Mutating a Minibinder Against an Archaeal Esterase

Target, an archaeal esterase or one domain of it: MLSVEDAYKIFHLDGFLRNINVSDIRLSRGHAEIEIPLEKNLLRVGGIMNGGAIMALSDAVGGISVMTNEGVQNEFTVNLNVNYLRQISTGPVKFIATTDRIGGKLAFCRIEVVDGNQELCATLIGTWYVVR

Starting binder, 93 residues: SDESFDEILADDDLSDDLRDLLRIAQRFARTEADGSDDDRRAAKRELIARARQYADSDDEDARFLGLGFLATYEDNTGGSGADDYLNALRSSQ

Structure prediction before any mutation:
């Protein structure tokens, strides 16, 4: 299973994600949670979390949840679809990924995005190709 | 991305159903990036038709990939389609 230390390394080694502060990571089999302080670099005009940042962080936490499953060496995103439910203006923001099913070649995940008031602000469904 | 699909499609162990559906998905993604409105609509229709075809596949990966595309892109599914898909993923056995 992927370690929390390795999950932090994924963020630190990524050319984009390295600029995003991750205040907490929690992992269990098929499950990953990250907590993100809502800092100025994540906001668009109006003080609202950038939709692109939501997608990038969701993709990362989804892939990390896949990496917590047995025998997974790497992953590639096949697709990721978002439903934006509520604007995010209050942090910290929590991204919660669950691998709902993992087959021989694909993993199927959901992601929930929750703001600092514990309100559900976005949901995602996605598919990852699994390298064993 | 197109790079990801190229690496995925290089896997010789994909089932025929899964490989075919992934090729259709790659074409859809390319058309979303660069296509005209007419090309996008045609690629979406093809994706939906092939996803429906493979929703009955013997290959579990192809089946759930197909169901996921239907939940996402079928015009008549609304919010309930995504919930049905998530329930199917979580069902035991």
């Amino acid at each position: 299973m992927l370690s929390v230390e390795d999950a932090y390394k994924i963020f630190h080694l990524d050319g984009f994600l390295r600029n995003i502060n991750v205040s907490d990571i929690r992992l269990s089999r098929g499950h990953a949670e990250i907590e993100i302080p809502l800092e100025k670099n994540l906001l668009r005009v109006g003080g609202i979390m950038n939709g692109g940042a939501i997608m990038a962080l969701s993709d990362a936490v989804g892939g990390i949840s896949v990496m917590t499953n047995e025998g997974v060496q790497n992953e590639f995103t096949v697709n990721l679809n978002v439903n934006y439910l509520r604007q995010i203006s209050t942090g910290p923001v929590k991204f919660i990924a669950t691998t709902d099913r993992i087959g021989g070649k694909l993993a199927f995940c959901r992601i929930e995005v929750v703001d600092g008031n514990q309100e559900l602000c976005a949901t995602l469904i996605g598919t990852w190709y699994v390298v064993r | 991305s197109d790079e990801s699909f190229d690496e995925i499609l290089a896997d010789d162990d994909l089932s025929d159903d899964l490989r075919d559906l992934l090729r259709i998905a790659q074409r859809f993604a390319r058309t979303e990036a660069d296509g005209s409105d007419d090309d996008r609509r045609a690629a979406k229709r093809e994706l939906i038709a092939r996803a429906r075809q493979y929703a009955d596949s013997d290959d579990e990966d192809a089946r759930f990939l197909g169901l996921g595309f239907l939940a996402t892109y079928e015009d008549n599914t609304g919010g309930s389609g995504a919930d049905d898909y998530l329930n199917a993923l979580r069902s035991s056995q």

The site was mostly β-strand. It included the target's stretch from F76 to N81, the side chains of L106, F108, I125, T127 and Y129, the charged pair D100 and R101, and the loop G103–G104–K105. The binder met it with helices 1, 2, 4 and 5 and the loop after helix 1.

All structures and effects were computed, and none was confirmed by experiment. Each candidate was made from the best design so far, called the baseline, and compared with it. Mutations always refer to the binder.

1. The first candidate carried S4N/L14I/L89H/R90Y. S4 had grazed the target's F76 and T77, and L14 had rested on K105. In helix 5, L89 had packed on D100, R101 and F108, and R90 had formed a salt bridge with D100. Predicted engagement fell sharply, and no reliable pose emerged. Losing both a hydrophobic side chain and a charge pair may have loosened helix 5.

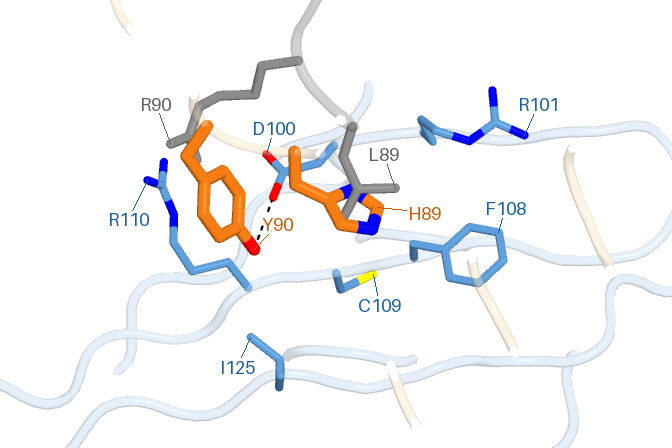
L89H/R90Y near target D100, R101 and F108, with old side chains gray, new ones orange and target residues blue. In every panel, a dashed line is a polar contact in that particular model; the text follows the consensus of the predictions, so the two can differ.

2. D13S/A88M/L89F/R90K changed loop residue D13, which had brushed the target's K105, along with L89, R90 and A88, whose backbone had hydrogen-bonded to R101. The candidate underperformed the baseline in the prediction. S13 hydrogen-bonded to K105 and F89 packed on D100 and F108, but M88 and K90 made no lasting contact. Keeping a positive charge at 90 was apparently not enough to keep the salt bridge.

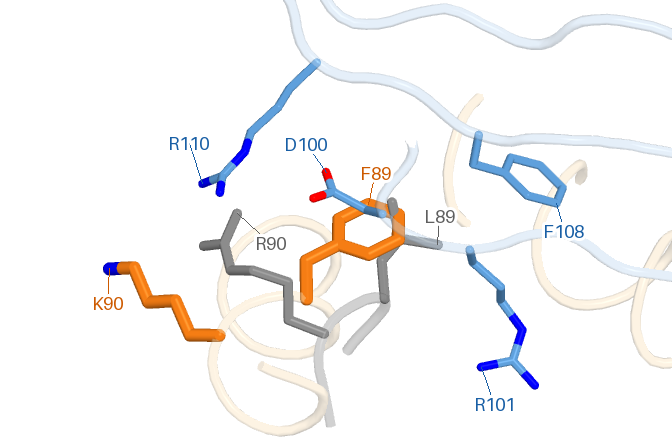
L89F/R90K beside target D100, R101, F108 and R110.

3. L14I/L65R/L89A replaced three leucines, including L65 of helix 4, which had lain on the target's L106 and T127. The computed result was a regression. The pose shifted: I14 met L106, R65 packed on F108 and I125 and hydrogen-bonded to the G126 backbone, and A89 lost touch. Binder D11 also left Y129. A long, charged side chain probably fitted poorly in the largely nonpolar place that L65 had filled.

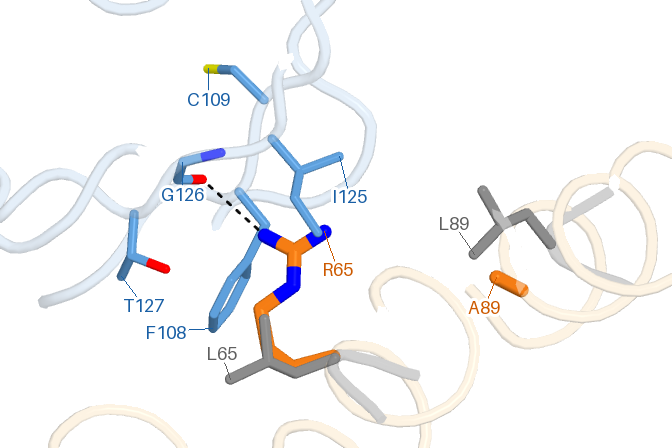
L65R/L89A near target F108, I125, G126 and T127, with the old binder laid onto the new pose.

4. In S4N/D13E/L18F/S91G, S4 and D13 had made only glancing contacts, L18 in helix 2 had packed on the target's K105, and S91 had no regular partner. This was predicted to be a large setback. N4 hydrogen-bonded to the T77 backbone, E13 paired with K105 and F18 packed on L106. However, binder F5 left V78, and D61 lost its hold on G103 and the G104 backbone. The peripheral gains may have displaced more useful contacts.

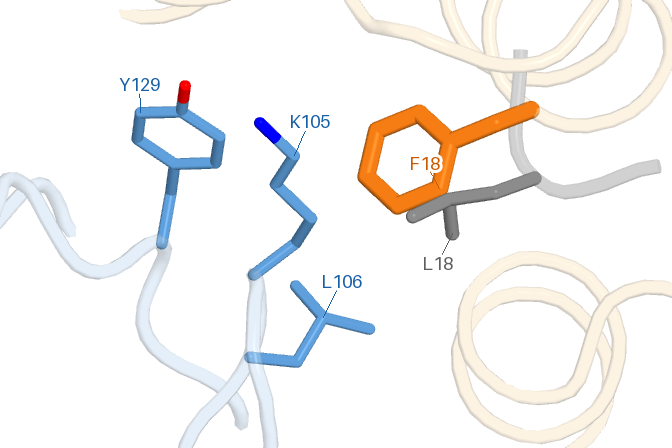
L18F beside target K105, L106 and Y129.

5. Bearing E7R/L14M/L65M, where E7 had packed on the target's F76, L14 on K105 and L65 on L106 and T127, the binder was expected to bind less strongly. R7 stayed on F76, but M14 only skimmed K105 and Y129, and M65 traded T127 for F108. Flexible methionine seemed to preserve the leucines' hydrophobicity without reproducing their fit.

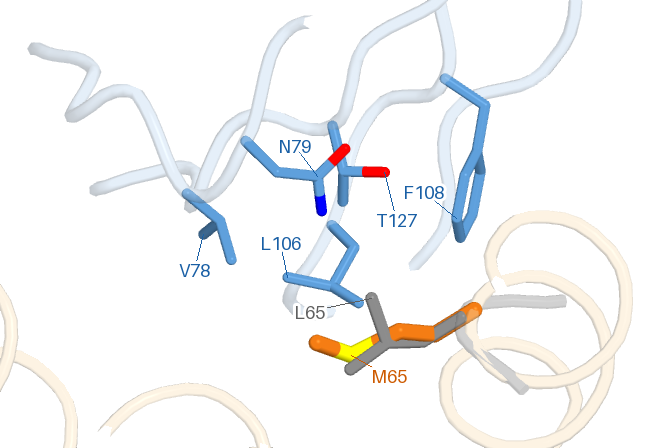
L65M among target L106, F108 and T127.

6. I8R/L18V/L65M/R90Q altered I8, which had packed on the target's F76 and Y129, as well as the residues contacting K105 (L18), L106 and T127 (L65), and D100 (R90). Modelled engagement was greatly reduced, with no dependable placement of the binder. A charge introduced between the aromatic rings was one plausible cause, though the other mutations could have contributed.

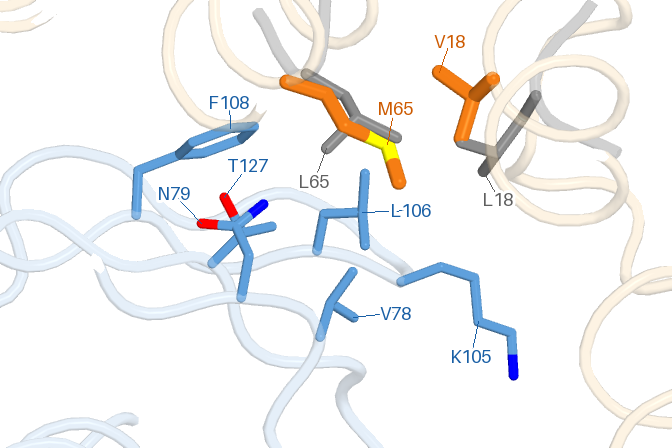
L18V/L65M near target K105, L106, F108 and T127.

7. E7D/L65M/L89F/R90M changed the side chain on the target's F76, the leucine on L106 and T127, and the helix 5 pair on D100. The candidate was predicted to fall far short of the baseline. M65 again lay on L106 and F108, while D7, F89 and M90 held no stable contact. A new hydrogen bond from binder Y73 to N81 apparently could not offset losses at both ends of the site.

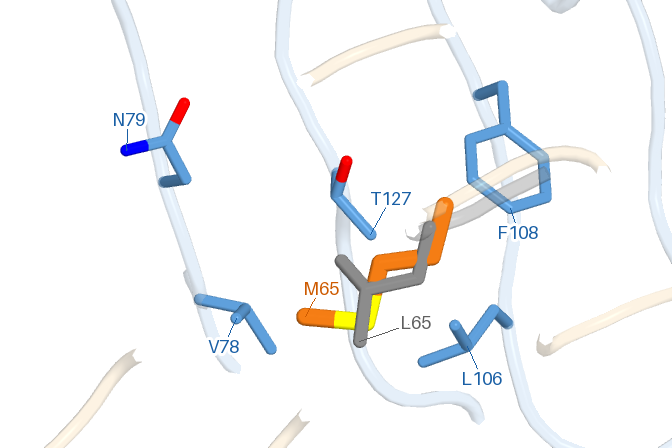
L65M facing target L106, F108 and T127.

8. L14R/D61N/L65T/F69P combined a change at L14 with three in helix 4. There, D61 had hydrogen-bonded to the backbone of the target's G104, K105 and L106, L65 had lain on L106 and T127, and F69 had packed on N79. The prediction showed a steep regression and no trustworthy pose. Neutral asparagine would probably hold backbone NH groups less well than aspartate, and proline could have distorted the helix.

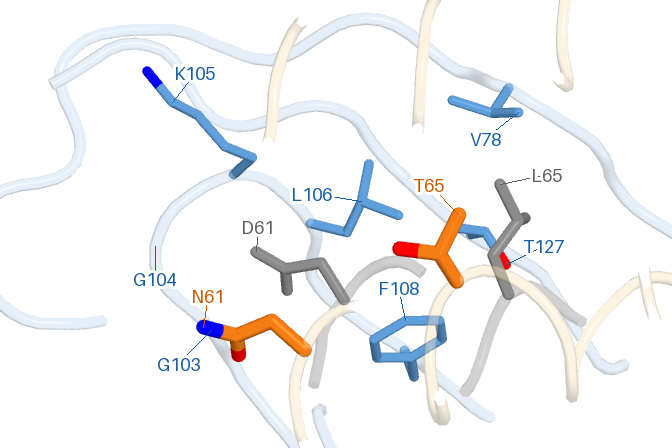
D61N/L65T near target G104, K105, L106 and T127, with the candidate laid onto the earlier pose.

9. D11G/D13S/S91I changed two lightly engaged or free positions, D13 and S91, together with D11, which had formed a salt bridge with the target's K105 and both packed on and hydrogen-bonded to Y129. The computed effect was a major setback. G11 and I91 made no persistent contact, S13 offered only a backbone hydrogen bond to K105, and binder E7 left F76. Removing the D11 carboxylate was the likeliest cause, although it was not tested alone.

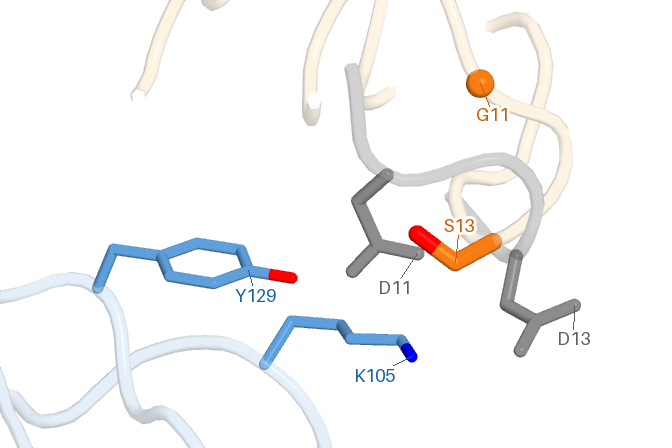
D11G/D13S beside target K105 and Y129.

10. F5G/F64Y/L65A/L89F altered F5, which had covered the target's V78, and F64, which had packed on R101 and F108, plus the two interface leucines at 65 and 89. Predicted binding was much weaker. Y64 and F89 kept their predecessors' packing partners, but G5 lost V78 and A65 scarcely reached L106 and F108. The two truncations probably left hydrophobic surface uncovered, and glycine may have destabilized helix 1.

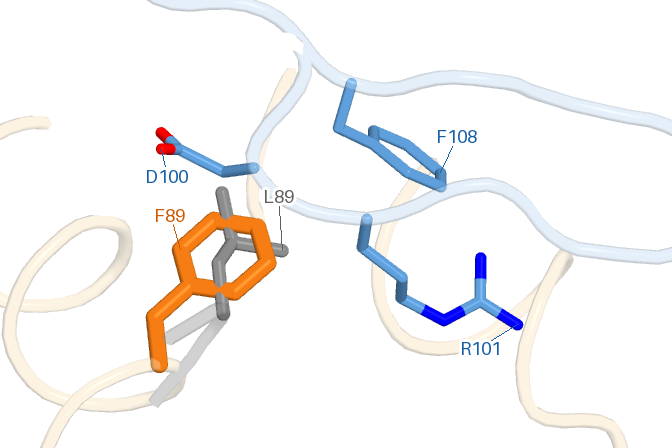
L89F against target D100, R101 and F108.

11. F5Y/L14M/D61V changed the residues on the target's V78 and K105 and the aspartate holding the G104–L106 backbone. Modelled engagement dropped far below the baseline, and the pose was uncertain. A valine side chain cannot accept hydrogen bonds, so the loop had presumably lost its polar partner.

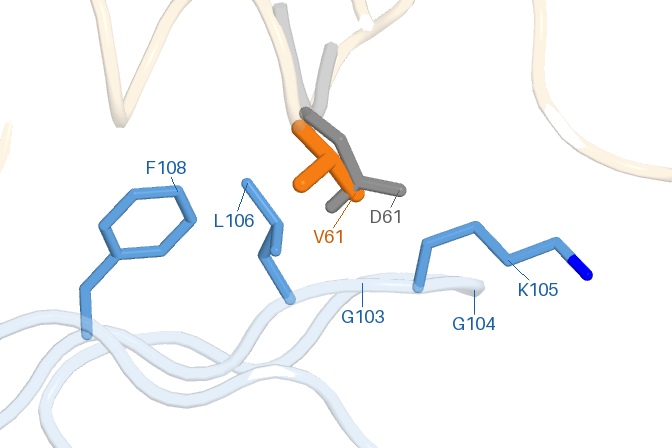
D61V near target G103, G104, K105 and L106, with the candidate laid onto the earlier pose.

12. F5Y/L65R/Y85Q replaced the side chains packed on the target's V78, on L106 and T127, and on I125, respectively. The candidate underperformed badly in the prediction, yielding no credible pose. Each mutation added polarity against a largely nonpolar surface, which may have made burial more costly.

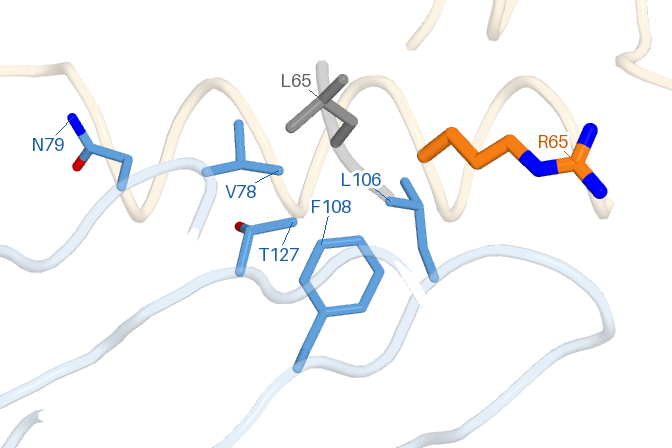
L65R near target L106, F108 and T127.

13. In E7I/I8M/G68F, E7 had packed on the target's F76 and I8 on F76 and Y129, while G68 in helix 4 had made no consistent contact. The computed result was an improvement, and this candidate became the baseline. I7 stayed on F76, M8 added V78, and F68 spread across N79, F108, I125, G126 and T127. Binder L65 gained F108 and Y73 hydrogen-bonded to N79, although Y85 left I125 and L89 left R101. The new ring probably filled vacant space over the strands, but its share could not be separated from that of the helix 1 mutations.

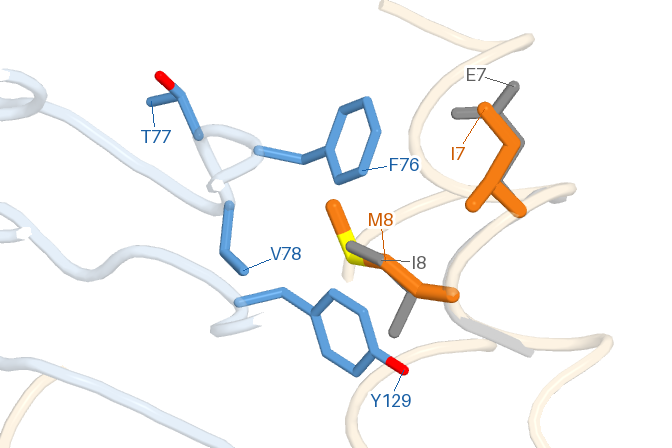
E7I/I8M beside target F76, V78 and Y129.

14. T31A/F64L/T72A/D75E was built on that baseline. F64 had packed on the target's R101 and F108 and T72 on N81, whereas T31 and D75 had no steady partners. It was predicted to be a further gain, and all four mutations were carried forward. L64 and A72 kept the same partners, and A31 and E75 remained unengaged. Binder Y73 now also packed on N79, L89 regained its backbone hydrogen bond to R101, and D61 ceased packing on G103. Smaller side chains on either side of F68 may have let helix 4 settle, though the contacts gave no clear explanation.

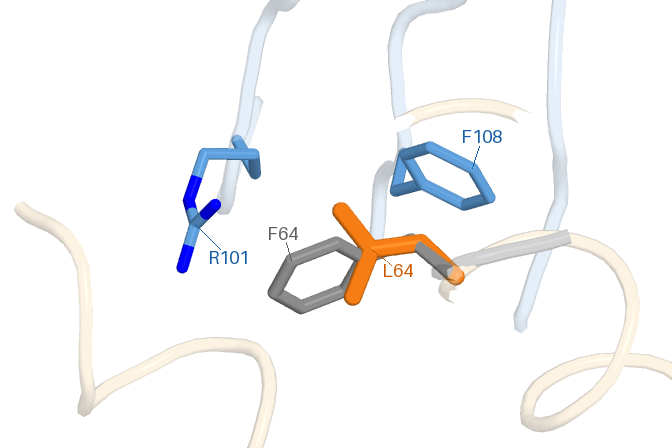
F64L against target R101 and F108.

15. D13L/D61E/L65V/F69L changed D13, at the fringe of the target's K105; D61, on the loop backbone; L65, now on L106, F108 and T127; and F69, on N79. The binder was expected to bind far less strongly. L13 stayed marginal and E61 retained the backbone hydrogen bonds, but V65 reached only F108, L69 hardly met N79, and binder F68 lost F108. Thinner packing along helix 4 was a likely cause, and the longer acid at 61 may have shifted the helix.

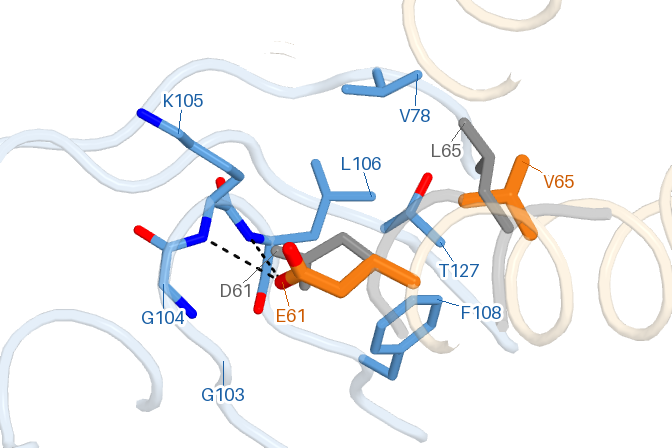
D61E/L65V near target G104, K105, L106 and F108.

16. S4M/L14Y/A25Q/L65M altered S4, now on the target's F76; L14, on K105; A25, at the edge of V78; and L65, on L106, F108 and T127. Predicted engagement was sharply reduced. M4 kept F76, Y14 added Y129 and Q25 hydrogen-bonded to N79, but M65 retained only T127. Binder F5 left V78, and I7 and M8 left F76, suggesting that the bulkier residues had pushed helix 1 out of position.

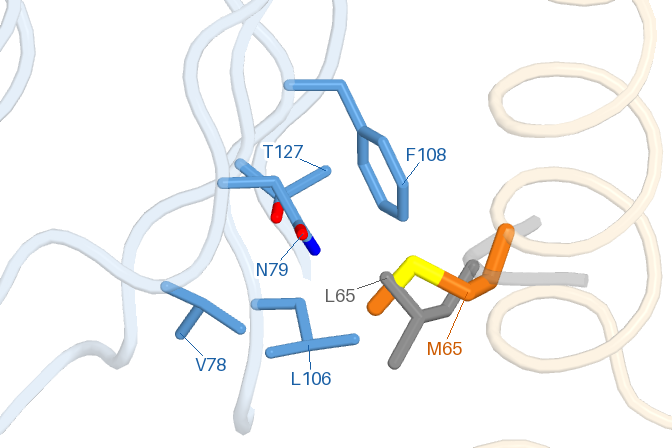
L65M near target L106, F108 and T127.

The best design was candidate 14, which had a confidently predicted interface and differed from the start by E7I/I8M/T31A/F64L/G68F/T72A/D75E.

Final binder: SDESFDIMLADDDLSDDLRDLLRIAQRFARAEADGSDDDRRAAKRELIARARQYADSDDEDARLLGLFFLAAYEENTGGSGADDYLNALRSSQ

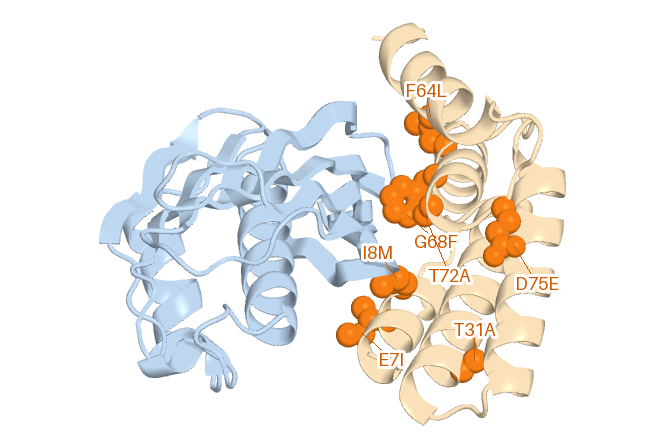
The whole final complex, with the target pale blue, the binder pale orange and side chains that differ from the start as orange spheres.

The predictions favored hydrophobic cover over the target's strands, flanked by polar anchors, although no mutation was tested alone. At the center, they favored a large aromatic at binder position 68, spanning N79, F108 and I125–T127, and leucine at 65, against L106, F108 and T127. Leucine served at 64 and alanine at 72, while F69 and Y73 met N79. In helix 1, nonpolar F5, I7 and M8 covered the target's F76, V78 and Y129.

Aspartate was favored at binder position 61, for the G104–L106 backbone, and at 11, for K105 and Y129. Binder L14 and L18 packed on K105, E60 paired with R101, and Y85 and L89 covered I125, F108 and D100.

Every candidate that replaced L14, D61, L65 or L89 was predicted to be worse, even with conservative substitutions. The predictions also argued against burying charge on the nonpolar patches, truncating side chains that covered them, and adding peripheral hydrogen bonds at the expense of established packing.